User: The target is a PH domain-containing protein from Halobacteria: MVVDTGEEQKRTLVYREIIDRFWILWLMIEVRHDSVAVRLSPFQRSFRQISFREIDDIRITTYSSTTYDGWHWGLRRSSGGDTVYRLRGSRGVELVLTTGTRIFIGTQQPADLKAAITRAMESERAVE

The starting antibody Fv, numbered sequentially along each chain: VH: QVQLQQSRAELARPGASVKMSCKASGYTSTDDLAQWVKQRPGQALEWIGYIDLEEDDIKNNQKFKDKATLTADKSSSTAYMQLSSLTSDDSAVYYCARYMKPGQYWGQGTTLTVSS VL: DIVLTQSPAILSVTPGDSVSLSCRASQSVDYYLHWYQQRSHESPRLLITYTSVRVSGIPSRFSGNGSGTDFTLNINSVETEDFGMYFCQQSDSTPWTFGGGTKLEIK

Folding the sequences together gives this model.
């Protein structure tokens, strides 16, 4: 019995969401086999990849304009490295990194996004 | 082809109020934000505020908090700005600019003259 | 409020010259910086948005660059239709603010 080992472990998207606003802003959210990837065009030329190993906690939460000076859509970064990716609405998924840094990802489907990340993290652990 | 039409020039007395309009036509998307800008002759633009018709959000420059009131009628795609307690300092051209798909559009401006 | 300081106030050039207009912010506006043209007796027109993204229909001789507090609008080979006022605007935080403008005039 020969085990077929020829199949390469492909980078597959577990989840993908694209949010656009106005004529130029695009937020792309991907859940990959080992990471969450986020790109907000035109501010980023490439995806920021957040390895599952960097993530301590995942929360469904609400972006608050009273918490951030200047309510706006787009990419907002604090001096401490906390980052907000938001184009529509106020609901999202907050990633708490091992460094304590928080990354808010605005999404139209927060439960689905959290579930996709959780499922992909469980699958990565099983392979390891 | 999106077109913006602002209401006609206004002549007003001190202490009065005026309400200006900014109507969009040829537009079918839900993305819609209207900003209002003041320009005195030969001077720079001054931001009054915006109304985000999609997210139902209004932001005012605090300088204009008691001067300008922003409203909208989504069904007619019309944004409004009411200026109250008019003084000669309110004499200016007022522009409406809309963030829409596929771009940003500016009205022709509404000239307000306040004279005693 | 974030103050945008434009320089020079007046730029006199001959058609065909290449020019750069400066906009400096009193604090970082990240990439939330926009450039407008206003010809005499006309409404403003958006040229460049989010620092460097040229609006559809704007000639390729217009370009923008910068980040944080220092921004530049470039016009390669100025044409006669380009004379007028140029304003920068930030949308990083409310109130949104405009620069005082640069007048581009024929020498």
């Amino acid at each position: 019995m020969v085990v077929d080992t020829g199949e390469e472990q492909k980078r597959t998207l577990v989840y993908r969401e694209i949010i656009d606003r106005f004529w130029i802003l695009w937020l792309m959210i991907e859940v990959r086999h080992d990471s969450v990837a986020v790109r907000l065009s035109p501010f980023q030329r490439s995806f920021r990849q957040i390895s599952f190993r960097e993530i301590d906690d995942i929360r469904i939460t609400t972006y608050s304009s009273t918490t951030y000076d200047g309510w706006h859509w787009g990419l907002r970064r604090s001096s401490g490295g906390d980052t907000v990716y938001r184009l529509r609405g106020s609901r999202g998924v907050e990633l708490v990194l091992t460094t304590g840094t928080r990354i808010f990802i605005g999404t139209q489907q927060p439960a689905d996004l959290k579930a996709a990340i959780t499922r992909a993290m469980e699958s990565e652990r099983a392979v390891e | 082809q999106v077109q913006l039409q602002q209401s006609r020039a206004e002549l007003a007395r001190p202490g009065a109020s005026v309400k200006m309009s900014c109507k969009a036509s040829g537009y079918t998307s839900t993305d819609d934000l209207a900003q209002w800008v003041k320009q005195r002759p030969g001077q720079a633009l001054e931001w009054i505020g915006y109304i985000d018709l999609e997210e139902d959000d209004i932001k005012n420059n605090q300088k204009f908090k008691d001067k300008a009131t922003l409203t909208a009628d989504k069904s007619s795609s019309t944004a409004y700005m009411q200026l109250s307690s008019l003084t000669s300092d309110d004499s200016a051209v007022y522009y409406c600019a809309r963030y829409m798909k596929p771009g940003q559009y500016w009205g022709q401006g509404t000239t307000l003259t306040v004279s005693s | 409020d974030i103050v945008l300081t434009q320089s020079p106030a007046i730029l006199s050039v001959t058609p065909g010259d290449s020019v750069s207009l400066s906009c400096r912010a009193s604090q970082s506006v990240d990439y939330y910086l926009h450039w407008y043209q206003q010809r005499s007796h006309e409404s403003p027109r958006l040229l460049i948005t989010y620092t460097s993204v040229r609006v559809s229909g704007i000639p390729s001789r217009f370009s923008g660059n910068g980040s944080g507090t220092d921004f530049t609008l470039n016009i390669n080979s100025v044409e006669t239709e380009d004379f007028g006022m140029y304003f920068c605007q930030q949308s990083d935080s409310t109130p949104w603010t405009f620069g005082g403008g640069t007048k581009l005039e024929i020498k």

Model: All structures and binding outcomes here are predicted from modeled complexes rather than measured.

User: The first mutant is VH L33F/D57E. Leu33, in CDR-H1, rests against target Phe22 and Trp73, while Asp57, in CDR-H2, has no lasting contact. What happens?

Model: It is predicted to improve binding and becomes the baseline. VH Phe33 keeps target Phe22 and trades Trp73 for Trp71, while VH Glu57 hydrogen-bonds to target His72. The aromatic ring and longer acid probably both suit this loop, though their effects aren't separated.

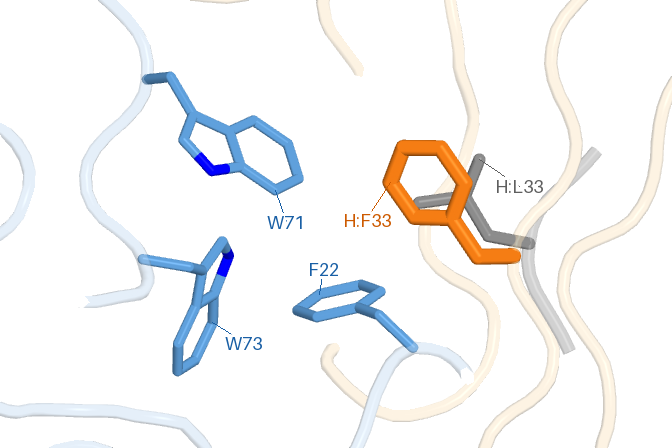
VH L33F is shown by target Phe22, Trp71 and Trp73, with the old side chain gray, the new orange and the target blue. Throughout, dashed lines are the polar contacts of just the one model drawn; the text counts only contacts that most of the models share.

User: What about VL D30T/S93E? Asp30, in CDR-L1, forms a salt bridge with target Arg77, and Ser93, in CDR-L3, grazes target Gly70 and Trp71.

Model: Computed binding goes down. VL Thr30 has no steady partner, and VL Glu93 still only grazes the target. Losing the charge pair is the likely cost.

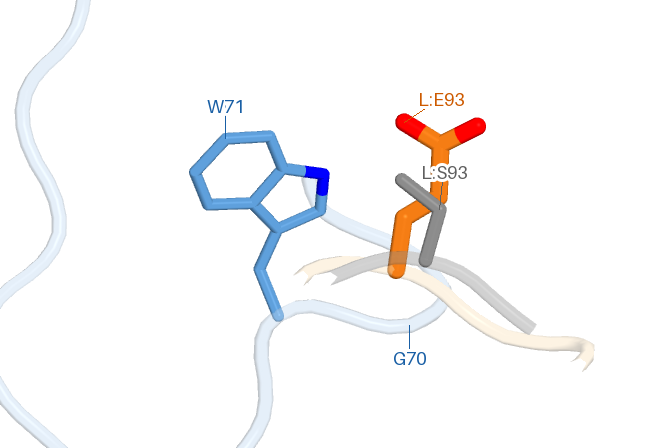
VL S93E is shown beside target Gly70 and Trp71.

User: Next is VH G103I with VL W96Y. Gly103, in CDR-H3, brushes target Trp23, and Trp96, in CDR-L3, lies against target Trp71.

Model: This is expected to be a weaker binder. VL Tyr96 touches target Gly70 and Trp71, but VH Ile103 finds no partner, and salt bridges to target Asp20 and Arg21 are lost. Replacing the flexible glycine may disturb CDR-H3.

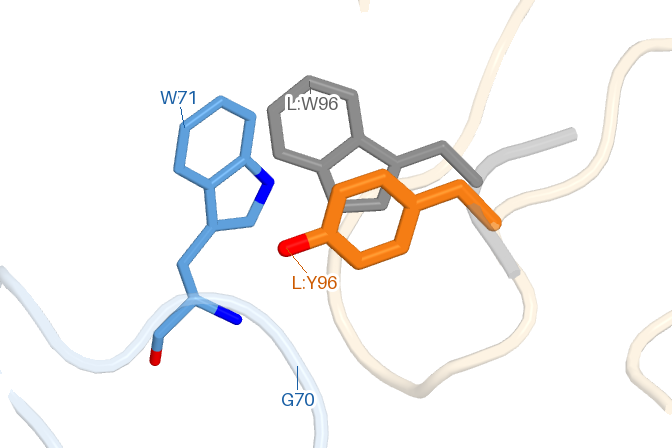
VL W96Y is shown with target Gly70 and Trp71.

User: And VH F33L/Y99R? Phe33 touches target Phe22 and Trp71, and Tyr99, in CDR-H3, touches target Trp23.

Model: The pair is predicted to impair binding. VH Leu33 returns to target Phe22 and Trp73, VH Arg99 meets Phe22, and the hydrogen bond to His72 disappears. A charge may sit poorly among these rings, but the reversion could also be responsible.

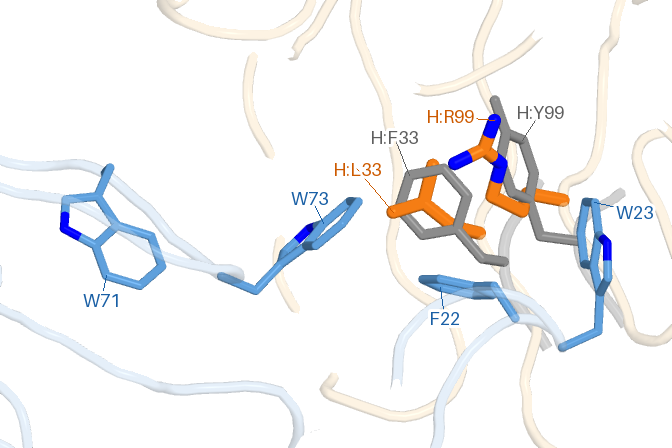
VH F33L/Y99R is shown among target Phe22, Trp23, Trp71 and Trp73.

User: How does VH Y99N with VL T94H fare? Tyr99 contacts target Trp23, and Thr94 hydrogen-bonds to the backbone of target Asp69.

Model: Computed binding drops. VH Asn99 shifts to target Phe22, and VL His94 loses the hydrogen bond, only skimming target His72. That loss, or a polar residue among aromatics, could explain it.

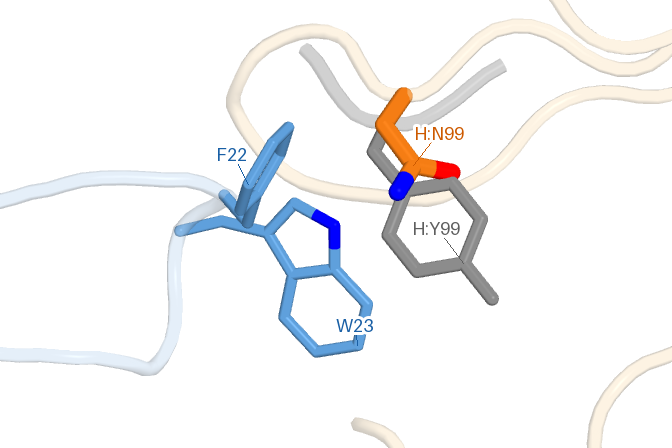
VH Y99N is shown with target Phe22 and Trp23.

User: Take VL D30N/Y31K. Asp30 pairs with target Arg77, and Tyr31 leans on target Phe43.

Model: This is expected to be a much weaker binder. No reliable bound arrangement emerges, so new contacts are unknown. Removing an acid and adding a lysine near target arginines plausibly hurts, as might losing the ring.

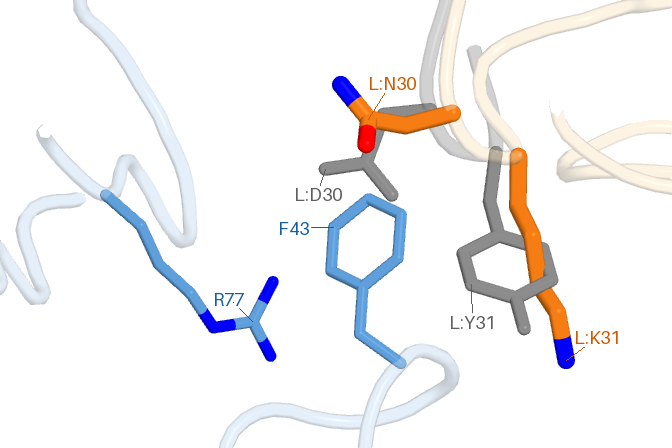
VL D30N/Y31K is laid onto the baseline's pose near target Phe43 and Arg77.

User: What of VH F33L with VL V53T? Phe33 contacts target Phe22 and Trp71, and Val53, in CDR-L2, contacts target Ile24 and Pro42.

Model: These are predicted to diminish binding. VH Leu33 again exchanges target Trp71 for Trp73, and VL Thr53 keeps only target Ile24. Both reversion mutants also lose the His72 hydrogen bond, suggesting that VH Phe33 helps position that target loop.

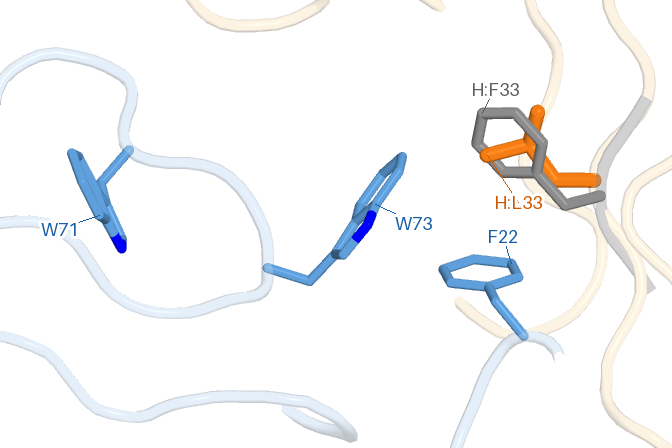
VH F33L is shown with target Phe22, Trp71 and Trp73.

User: Now VH E57S with VL D30Y, where Glu57 hydrogen-bonds to target His72 and Asp30 pairs with target Arg77?

Model: Computed binding falls. VH Ser57 merely brushes target Trp71, VL Tyr30 hardly reaches target Arg76 and Arg77, and several binder rings leave Trp71. Both acids seem useful, although neither is changed alone.

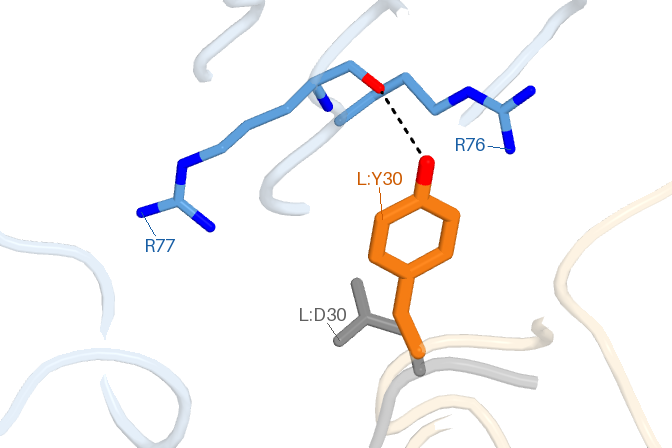
VL D30Y is shown beside target Arg76 and Arg77.

User: Consider VH G103K with VL Y31N. Gly103 lightly touches target Trp23, and Tyr31 sits against target Phe43.

Model: They are predicted to impair binding severely, and the complex is too uncertain to read contacts from. Losing the ring or crowding the glycine's position could be responsible.

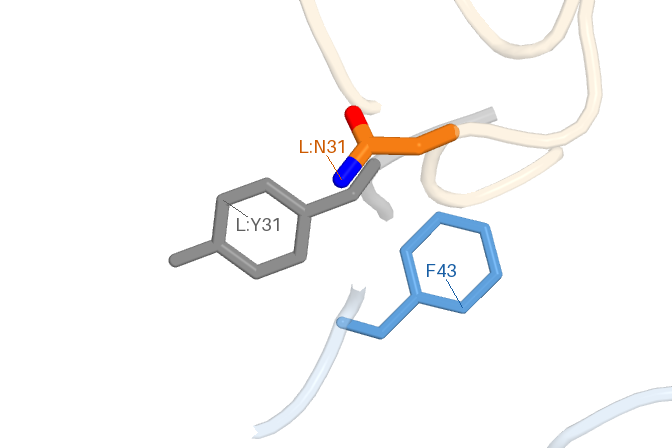
VL Y31N is shown with target Phe43.

User: What does VH Q104E with VL T51I do? Gln104, in CDR-H3, touches target Trp23, while Thr51, in CDR-L2, has no regular contact.

Model: This mutant is expected to be a stronger binder and becomes the baseline. VH Glu104 stays on target Trp23, which VL Thr49 now also touches, and VL Ile51 makes no steady contact. These small changes don't clearly explain the gain.

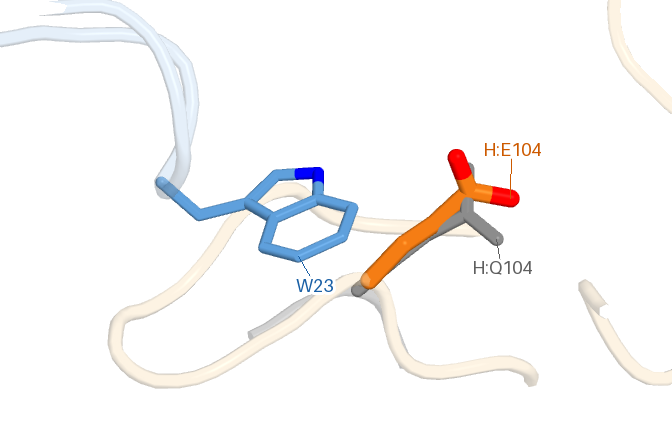
VH Q104E is shown next to target Trp23.

User: And VH Y99I with VL L33F? In this baseline Tyr99 touches target Phe22 and Trp23, and VL Leu33 has no persistent target contact.

Model: The combination is predicted to boost binding, so it is carried forward. VH Ile99 keeps both partners, VL Phe33 stays off the target, and VL Asp30 switches from target Arg77 to Arg76. Given the arginine and asparagine mutants, VH position 99 probably favors a hydrophobic side chain, though VL Phe33 may contribute indirectly.

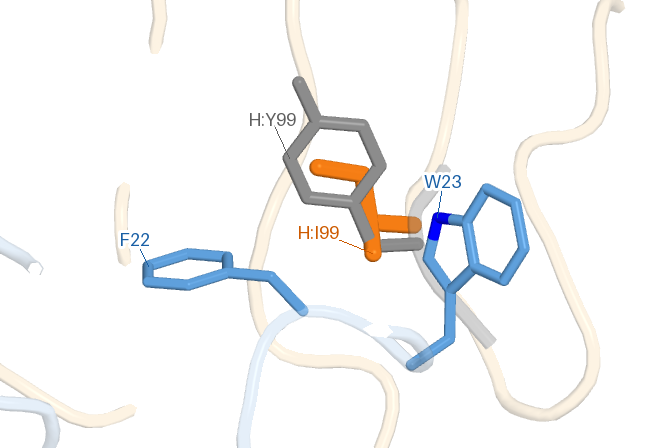
VH Y99I is shown with target Phe22 and Trp23.

User: How about VH D52L with VL Y31R? Asp52, in CDR-H2, forms a salt bridge with target Arg21, and Tyr31 contacts target Phe43.

Model: Computed binding goes down sharply. VH Leu52 meets target Phe22 and Trp73, and VL Arg31 still touches target Phe43, but backbone hydrogen bonds to Trp71 and Trp73 vanish. Making the binder more positive probably suits this arginine-rich surface poorly, even though VH Glu55 picks up Arg21.

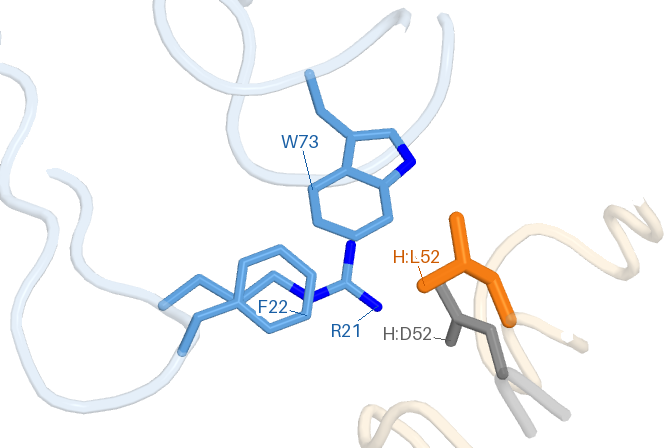
VH D52L is shown with target Arg21, Phe22 and Trp73.

User: Then VL Y31V/Y50F? Tyr31 rests on target Phe43, and Tyr50, in CDR-L2, on target Ile24, Leu25 and Phe43.

Model: A weaker binder is expected. Both new residues keep those partners, but VL Asp30 loses its salt bridge to target Arg76. Valine may cover Phe43 less well than a ring, or the missing VL Tyr50 hydroxyl may matter.

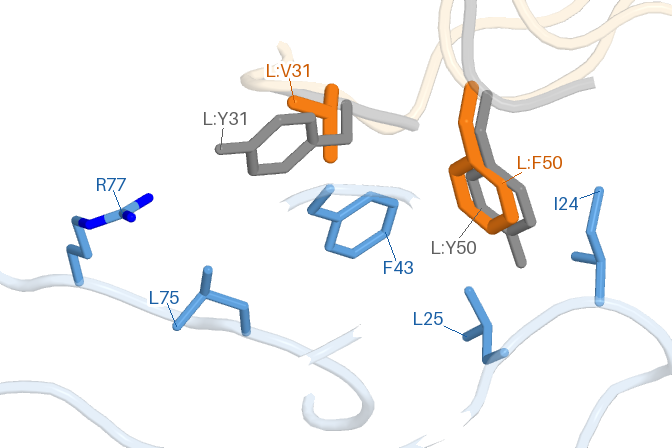
VL Y31V/Y50F is shown with target Ile24, Leu25, Phe43, Leu75 and Arg77.

User: What about VH K101M/G103A? Lys101, in CDR-H3, pairs with target Asp20 and lies along Trp23, which Gly103 just brushes.

Model: This is predicted to diminish binding greatly. VH Met101 keeps target Trp23 but cannot form the salt bridge, and VH Ala103 adds little contact. The lost charge is a likely cause, although every mutant replacing VH Gly103 fares worse.

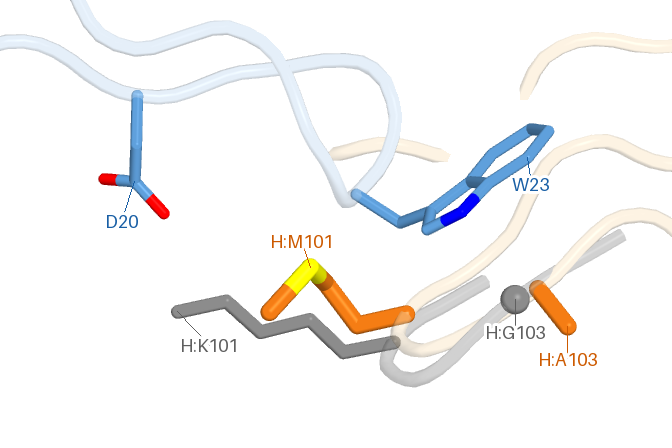
VH K101M/G103A is shown with target Asp20 and Trp23.

User: Which design comes out best, and what does this target want?

Model: The best carries VH L33F/D57E/Y99I/Q104E and VL L33F/T51I. It has a confidently modeled interface and is expected to be a much stronger binder than the start: VH: QVQLQQSRAELARPGASVKMSCKASGYTSTDDFAQWVKQRPGQALEWIGYIDLEEDEIKNNQKFKDKATLTADKSSSTAYMQLSSLTSDDSAVYYCARIMKPGEYWGQGTTLTVSS VL: DIVLTQSPAILSVTPGDSVSLSCRASQSVDYYFHWYQQRSHESPRLLITYISVRVSGIPSRFSGNGSGTDFTLNINSVETEDFGMYFCQQSDSTPWTFGGGTKLEIK

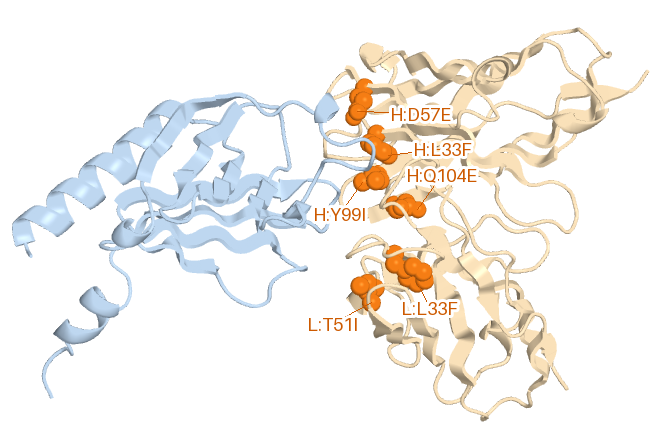
The whole final complex is shown with the target pale blue, the binder pale orange and the changed side chains as orange spheres.

The predictions favor hydrophobic cover for the target's exposed rings: VH Phe33 on Phe22 and Trp71, VH Ile99 on Phe22 and Trp23, VL Trp96 on Trp71, and VL Tyr31, Tyr32 and Tyr50 around Phe43. They also favor matched polar partners: VH Asp52 and Glu54 for target Arg21 and Arg88, VL Asp30 for target Arg76 or Arg77, VH Glu57 for target His72, and VH Lys101 for target Asp20.

They argue against neutralizing those charges, putting arginine or asparagine at VH position 99, or replacing VH Gly103 or VL Tyr31, especially the latter with a basic or polar residue. Because substitutions come in pairs, each single-position preference remains an inference.